# Tuning a minibinder for a lysine-rich site on a flavoprotein domain

How do you grip a surface where leucines and valines lie among lysines and glutamates? The hydrophobic side chains invite nonpolar partners, while the charged ones need water or a countercharge. Lysine has both characters, with a greasy stem and a positive tip.

The target posing this problem is a flavoprotein domain-containing protein: MKIEHYSFGRITIDGKTYTSDVIIYQGRVDSSWWRKEGHNLNIVDLADVINAKPGVLIVGTGSSGLMKVPKETISHLESKGIKVHVSLTEKAVELFNKLQKVKVVIAALHLTC

The starting design is a helical minibinder of 87 residues: SIEKEMKKYKKFFKEALKFVKKNDPELYKDLMKEFKGEELDIVLFVILEDFMRENGLTEEDVKNGSPEVLEKFSKYLKEALKKVENQ

Modelled complex:
């Protein structure tokens, strides 16, 4: 998977443009992903990620970082052997494109604020 | 977090990059061109974890940073980057 472009509220992955938050798995995009509490990334929002058992989860917190990633969520992922990186979505996109070349990586990306 | 984990190995990464710069300058150039700032440390850490697992190495083995470990890691790093280029 390659992220070709990201801007506020819009992401293009392998020639397809999405306008809702996404989870990028190896080989597919989940464009139906939403969080129970809009600006909090909780463990319940990541059940499929946990089942996929990635080596690394990259979290994009939005263009302004308004999606919060509670310590509890990070601790739970780490207890399952998943390394977590959290940054603004612009930086997360750049890292995802580079890191997926050397590792199985999942990205959970908030596209707006 | 990855940031906390990779702090353990920052000295090793510095020595590994010095080793690569001296012994495989083309690999060094490719790394510096492809990865900027924090990205390089994250990528090195992710590859190091796989290297340690596949070779049965402990944190202590890596922190002691013998010339033999540095050489093996540099070859492993080169092969990992080749796999990406071939996909």
């Amino acid at each position: 998977m390659k992220i070709e472009h990201y801007s506020f509220g819009r992401i293009t992955i392998d020639g397809k443009t999405y306008t809702s938050d996404v989870i990028i798995y190896q080989g597919r995009v989940d464009s139906s992903w939403w969080r129970k509490e809009g600006h909090n990334l909780n463990i319940v929002d990541l059940a499929d990620v946990i089942n996929a058992k990635p080596g690394v989860l990259i979290v994009g917190t939005g263009s302004s970082g308004l999606m919060k990633v509670p310590k509890e969520t990070i601790s739970h992922l780490e207890s399952k052997g998943i390394k977590v990186h959290v940054s603004l979505t612009e930086k997360a996109v750049e890292l995802f494109n580079k890191l997926q070349k050397v590792k199985v990586v999942i990205a959970a990306l908030h596209l707006t604020c | 977090s990855i940031e906390k984990e990779m702090k353990k190995y920052k000295k090793f990464f510095k020595e590994a990059l010095k080793f690569v710069k001296k012994n495989d300058p083309e690999l060094y150039k490719d790394l510096m061109k492809e990865f900027k700032g924090e990205e390089l440390d994250i990528v090195l850490f992710v590859i190091l974890e796989d290297f340690m697992r596949e070779n049965g190495l402990t944190e202590e083995d890596v922190k002691n940073g013998s010339p033999e470990v540095l050489e093996k890691f540099s070859k492993y790093l080169k092969e990992a980057l080749k796999k990406v280029e071939n996909q």

All structures and binding effects described here are computed, not measured.

The binder's third helix runs across the site, meeting target K83, L95, K98, L99 and K103, with further contacts from helices 1, 2 and 5. Each candidate makes one or more swaps in the running best. Residues belong to the binder unless labelled as the target's, which matters because both chains have a K83 and a V84.

## Candidate 1: S1R, E34R, F45E, L81E

S1 makes a backbone hydrogen bond to target E78, and E34 engages target K98 and K101. F45 grazes target K83, while L81 has no lasting target contact.

With these swaps, predicted binding comes out weaker than for the starting design. No reliable pose emerges, so contacts cannot explain the loss.

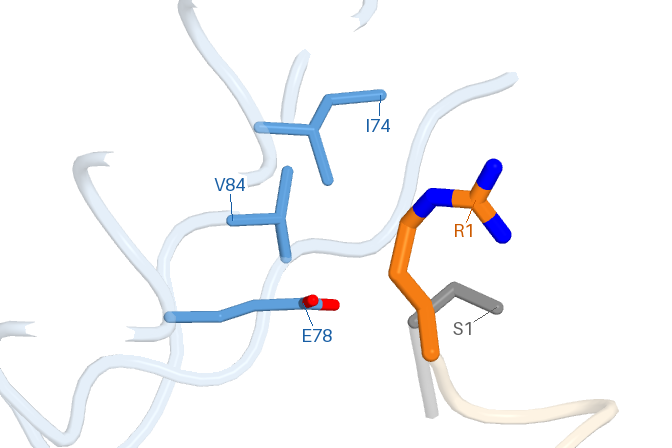
S1R near target I74, E78 and V84, with the old side chain gray, the new one orange and target residues blue. Here and below, any dashes link polar atoms that lie close in one sampled model; a bond that most other predictions lack is treated as absent in the text.

## Candidate 2: S1D, E34V, I42F, I47H

S1 and E34 change again, along with two helix 3 residues: I42, which rests on target L95, and I47, which brushes target V102.

The combination is predicted to reduce affinity sharply. The binder cannot be placed with confidence, and no single swap can be blamed.

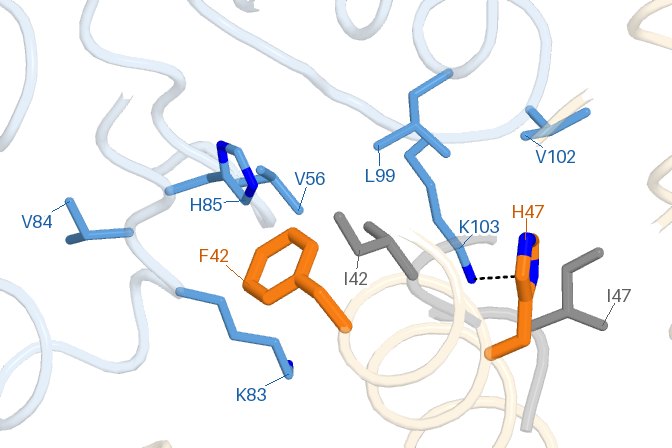
I42F and I47H, with target residues including H85, L99 and V102.

## Candidate 3: I2V, V43F, V46E, E49M

In helix 1, I2 lies against target V56, K83 and V84. In helix 3, V43 skims target L99 and V102, V46 touches target L99 and K103, and E49 forms a salt bridge with target K83.

The predicted outcome is a gain of affinity, and all four swaps carry forward.

E46 keeps the valine's partners, adding a salt bridge to target K103 and a hydrogen bond to target H85. V2 sits against target K83 and H85, M49 leans on that same lysine, and F43 stays peripheral. E46 looks well matched to its surroundings, but its contribution is not isolated.

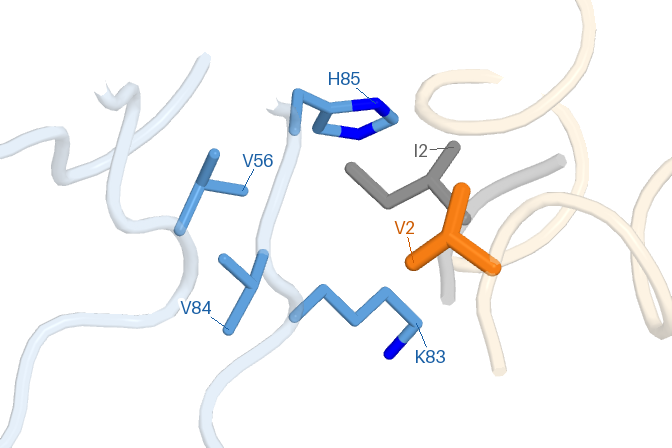
I2V beside target V56, K83, V84 and H85.

## Candidate 4: V2E

V2 offers a small nonpolar surface to target K83 and H85. The V2E variant is modelled as a far worse binder than the running best.

E2 hydrogen-bonds to target H85 and the backbone of target V84, but leaves the lysine. Those bonds probably fail to repay the cost of drawing a carboxylate out of water.

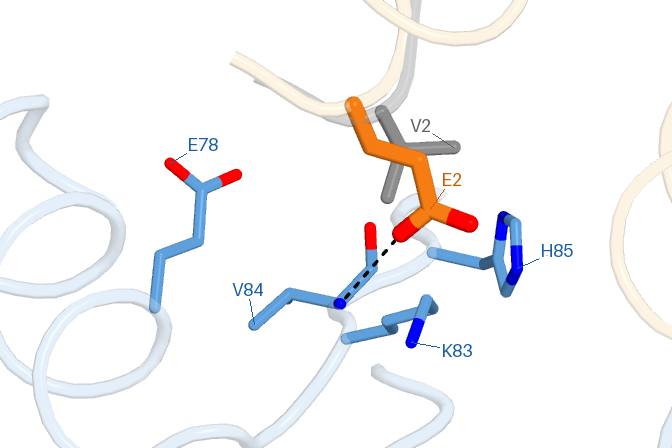
V2E beside target E78, K83, V84 and H85.

## Candidate 5: D50E

D50, in helix 3, pairs with target K103. With D50E, computed binding comes out much weaker than for the running best.

The salt bridge survives, so the contacts do not explain the drop. The extra methylene may simply fit less well.

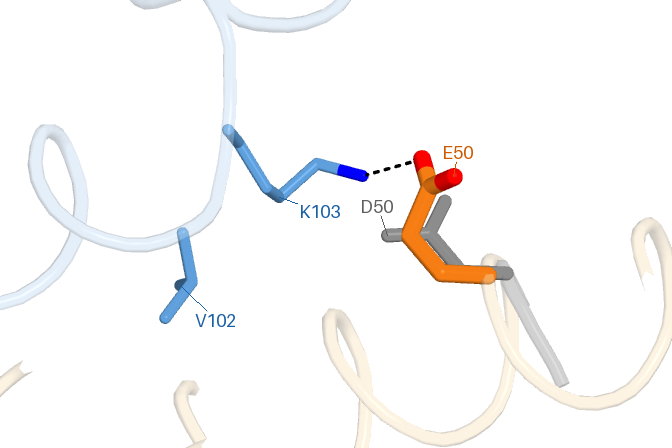
D50E beside target V102 and K103.

## Candidate 6: E39V

E39, early in helix 3, forms a salt bridge with target K98 but also sits near the negative charge of target E94.

E39V is predicted to enhance affinity and joins the running best.

V39 nestles against target K91 and E94, while E46 gains a salt bridge to target K83 as M49 withdraws from it. Relief of charge repulsion plausibly outweighs the lost pairing.

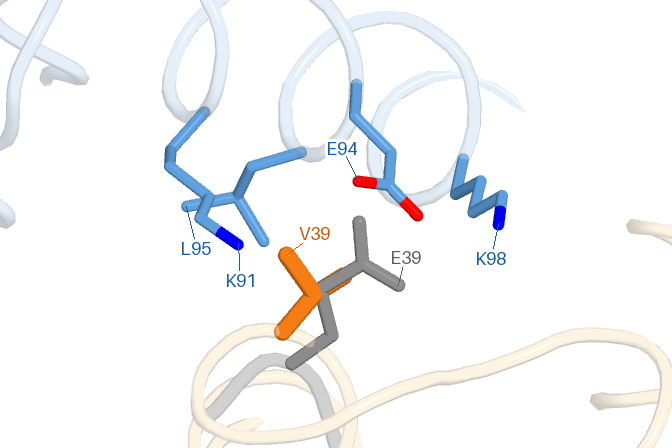
E39V among target K91, E94, L95 and K98.

## Candidate 7: F13L

F13, in helix 1, makes no sustained contact with the target. The prediction is essentially no change in affinity, and the swap is not kept.

L13 also stays off the interface, which may explain the tolerance, although E46 loses some packing against target K103.

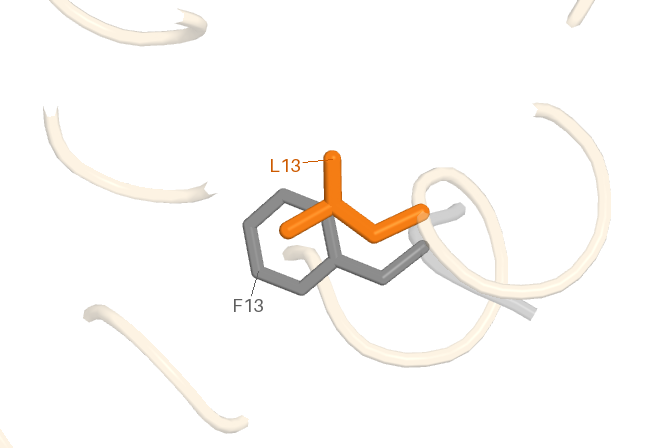
F13L, with no target residue close enough to draw.

## Candidate 8: F35E, E38D, F43P, D50R

The loop residue F35 lies against target K98, and D50 pairs with target K103. E38 lightly touches target K91, as F43 does target L99 and V102.

This variant is expected to bind far worse than the running best, and it yields no dependable pose. Proline may disrupt helix 3 and arginine may repel target K103, but the effects cannot be separated.

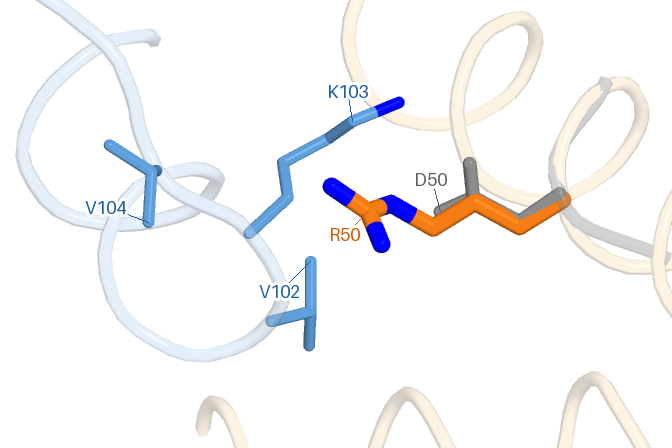
D50R laid onto the earlier design's pose, near target V102, K103 and V104.

## Candidate 9: M6R, E38D, I42M, Q87L

I42 sits against target H85 and L95. M6, E38 and Q87 only graze target H85, K91 and K101, respectively.

Predicted binding comes out about equal to the running best, which stays in place.

D38 gains a salt bridge to target K91, while M42 retains only target L95, and F45 and E46 lose contacts. Gains and losses may cancel.

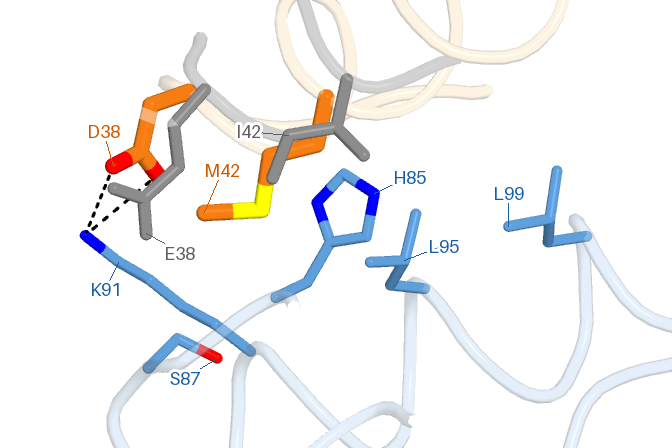
I42M and E38D, with target residues including H85, K91 and L95.

## Candidate 10: V84E

The binder's V84, in helix 5, rests against target K98. V84E is computed to reduce affinity greatly.

E84 trades that contact for a salt bridge with target K101, and binder K83 parts from target V102. A probably exposed ion pair seems a poor replacement for nonpolar packing.

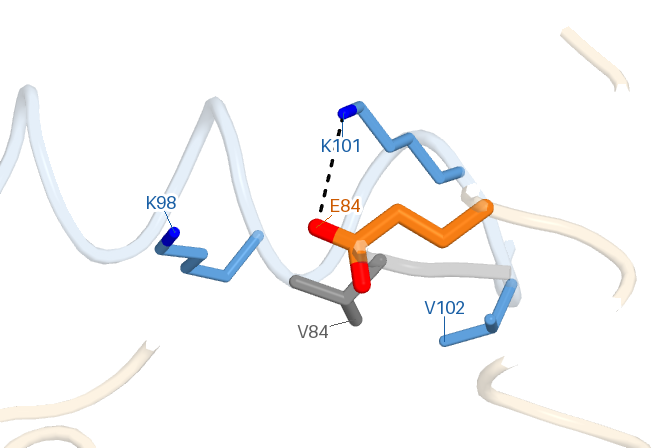
Binder V84E near target K98, K101 and V102.

## Candidate 11: F45E

In the running best, the F45 ring on helix 3 lies against target K83 and H85. The predicted outcome of F45E is a large loss of affinity.

E45 forms a salt bridge with target K83, but the ring's packing is gone, and V2 and E46 lose contacts too. The ring may support this whole cluster.

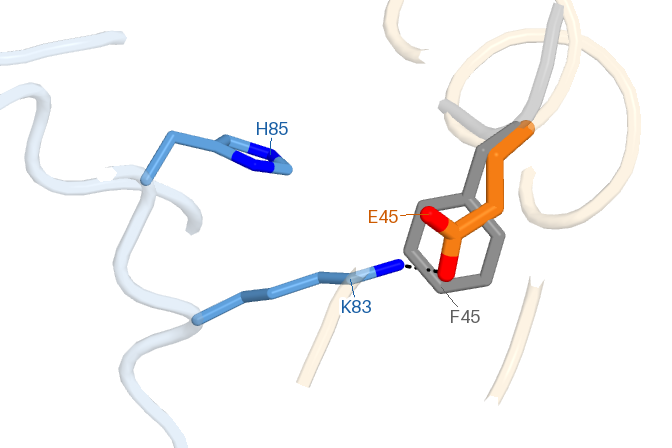
F45E beside target K83 and H85.

## Candidate 12: E71K

E71, in helix 5, has no persistent target contact. The E71K variant is modelled as a better binder and becomes the running best.

K71 has no such contact either, so the interface offers no explanation. An effect on charge interactions within the binder is one possibility.

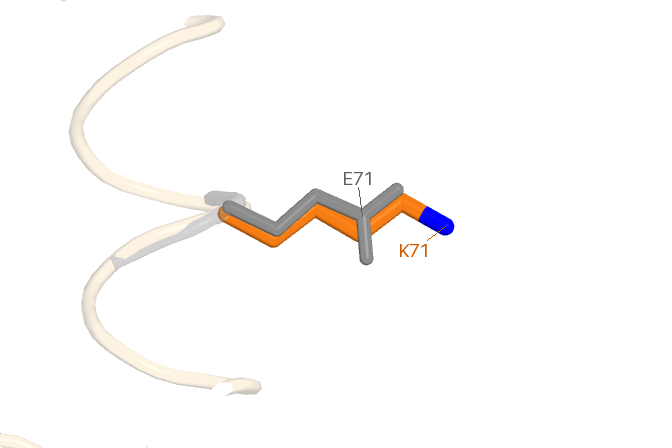
E71K, with no target residue near enough to show.

## Candidate 13: E38Y, V39H, D50E, V84E

E38 now pairs with target K91, as D50 does with target K103. V39 touches target E94, and binder V84 touches target K98.

With these swaps, predicted binding comes out far weaker, and no trustworthy pose is found. D50E and V84E each hurt alone, so they probably contribute.

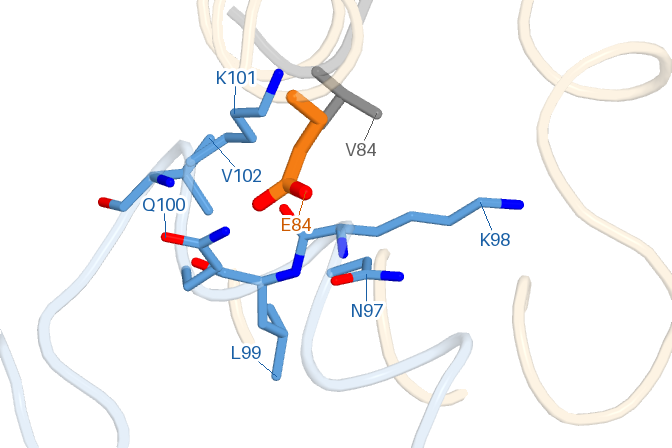
Binder V84E laid onto the earlier design's pose, near target K98, K101 and V102.

## Candidate 14: E34V, V39D, M49K, A80I

E34, in helix 2, forms a salt bridge with target K98, and V39 rests on target E94. M49 and A80 just reach target K83 and V102, respectively.

Together the swaps are predicted to reduce affinity severely.

V34 keeps a backbone hydrogen bond and packing but loses the ion pair. K49 has no steady partner, and I80 takes over from I47 against target V102. D39 pairs with target K98 yet puts negative charge back beside target E94, a plausible part of the loss.

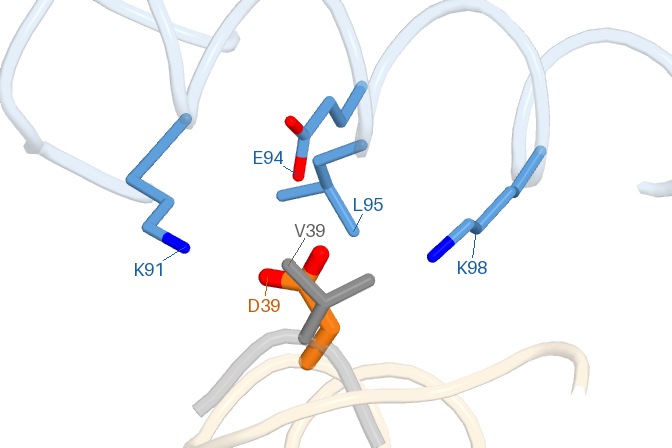
V39D among target K91, E94, L95 and K98.

## Candidate 15: F35Q

From the loop before helix 3, F35 presses against target K98. The computed outcome of F35Q is a steep loss of affinity.

Q35 still touches that lysine, so the difference may lie in contact quality: a broad ring covers a lysine stem better than a polar amide does.

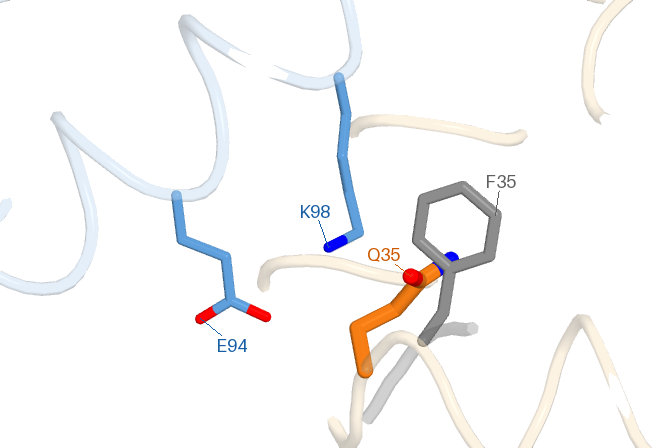
F35Q near target E94 and K98.

## Candidate 16: E79K

E79 is another helix 5 glutamate without a stable target partner. The E79K variant is predicted to be about as good a binder as the running best and is not kept.

K79 also stays clear of the target. The benefit of charge reversal on this helix appears to depend on position.

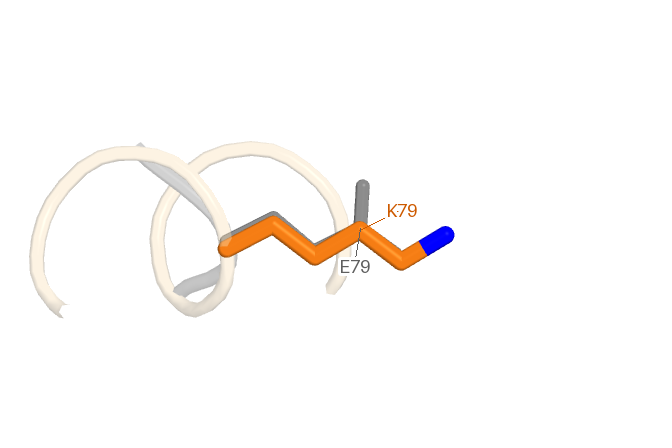
E79K, with no target residue within drawing distance.

## Candidate 17: V84D

Binder V84, still against target K98, now receives the shorter acid. With V84D, modelled binding comes out much weaker.

D84 forms a salt bridge with target K101, and V39 and F43 gain packing. Both acids fare badly despite new contacts, suggesting that this position needs nonpolar character.

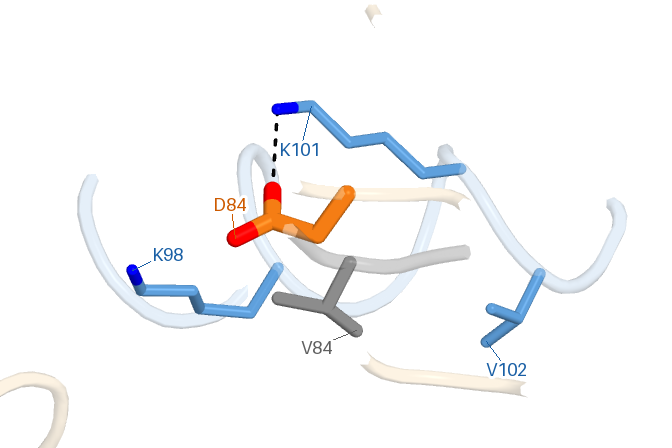
Binder V84D near target K98, K101 and V102.

## Candidate 18: F45I

F45 covers target K83, and isoleucine keeps the position hydrophobic. F45I is predicted to be strongly affinity-reducing.

I45 hardly reaches the lysine, V2 loses contact with it, and E46 loses a backbone hydrogen bond to target K103. The ring's size and flat shape probably matter beyond hydrophobicity.

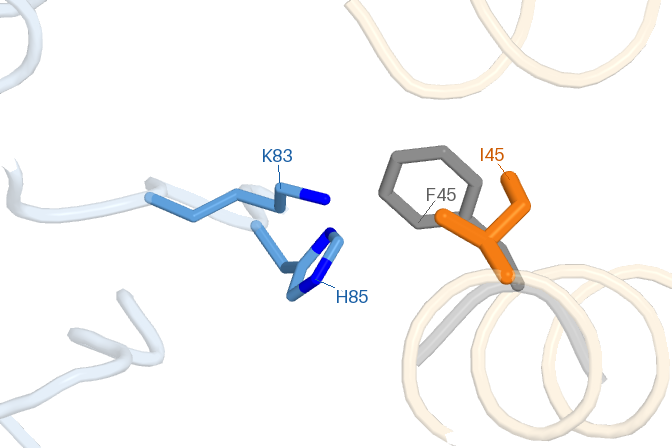
F45I beside target K83 and H85.

## Candidate 19: V2Q, E38K, V39Q, F45S

V2 touches target K83, V84 and H85, and E38 pairs with target K91. V39 and F45 lie against target E94 and K83, respectively.

The predicted outcome is a large loss of affinity.

Q2 hydrogen-bonds to target H85 and Q39 to the backbone of target K91, while K38 loses its partner and S45 scarcely reaches the target. Losing the ring likely contributes, as in the single swaps at that position.

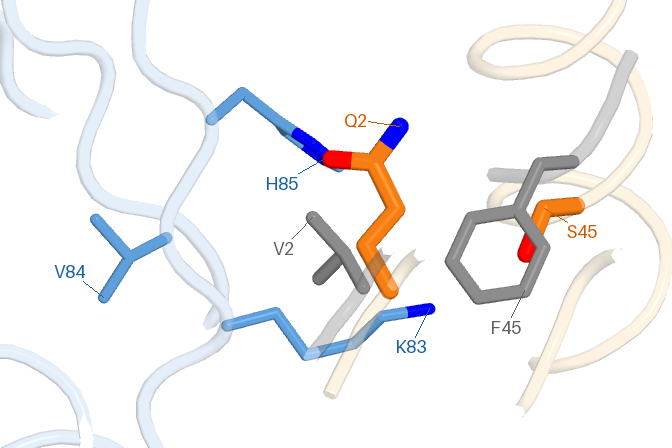
V2Q and F45S beside target K83, V84 and H85.

## The design with I2V, E39V, V43F, V46E, E49M and E71K

The overall best is candidate 12, which has a confidently modelled interface and is predicted to bind far better than the start.

Its sequence is: SVEKEMKKYKKFFKEALKFVKKNDPELYKDLMKEFKGEVLDIFLFEILMDFMRENGLTEEDVKNGSPEVLKKFSKYLKEALKKVENQ

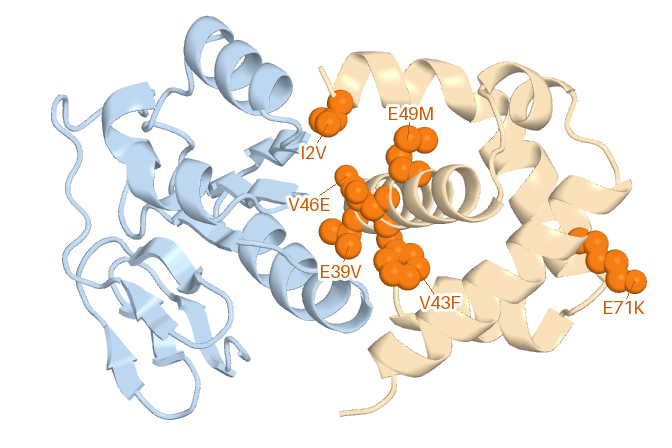
The final complex, with the target pale blue, the binder pale orange and side chains that differ from the start as orange spheres.

## What this target wants

The predictions favor nonpolar cover for the stems of the target's charged residues. That means aromatic rings at binder positions 35 and 45, against target K98 and K83, and valines at positions 2, 39 and 84, against target K83, E94 and K98. I42 and I47 cover target L95 and V102, though neither is tested alone.

Acids suit particular spots. E46, which arrives with three other swaps, reaches target K83, H85 and K103, while position 50 favors aspartate over glutamate for pairing with target K103. Away from the interface, lysine is favored at position 71 for reasons that remain unclear.

The predictions argue against acids at positions 2, 45 and 84, negative charge at position 39 beside target E94, and giving up the ring at position 35 or 45. Even on this lysine-rich site, a new salt bridge is not expected to make up for lost packing.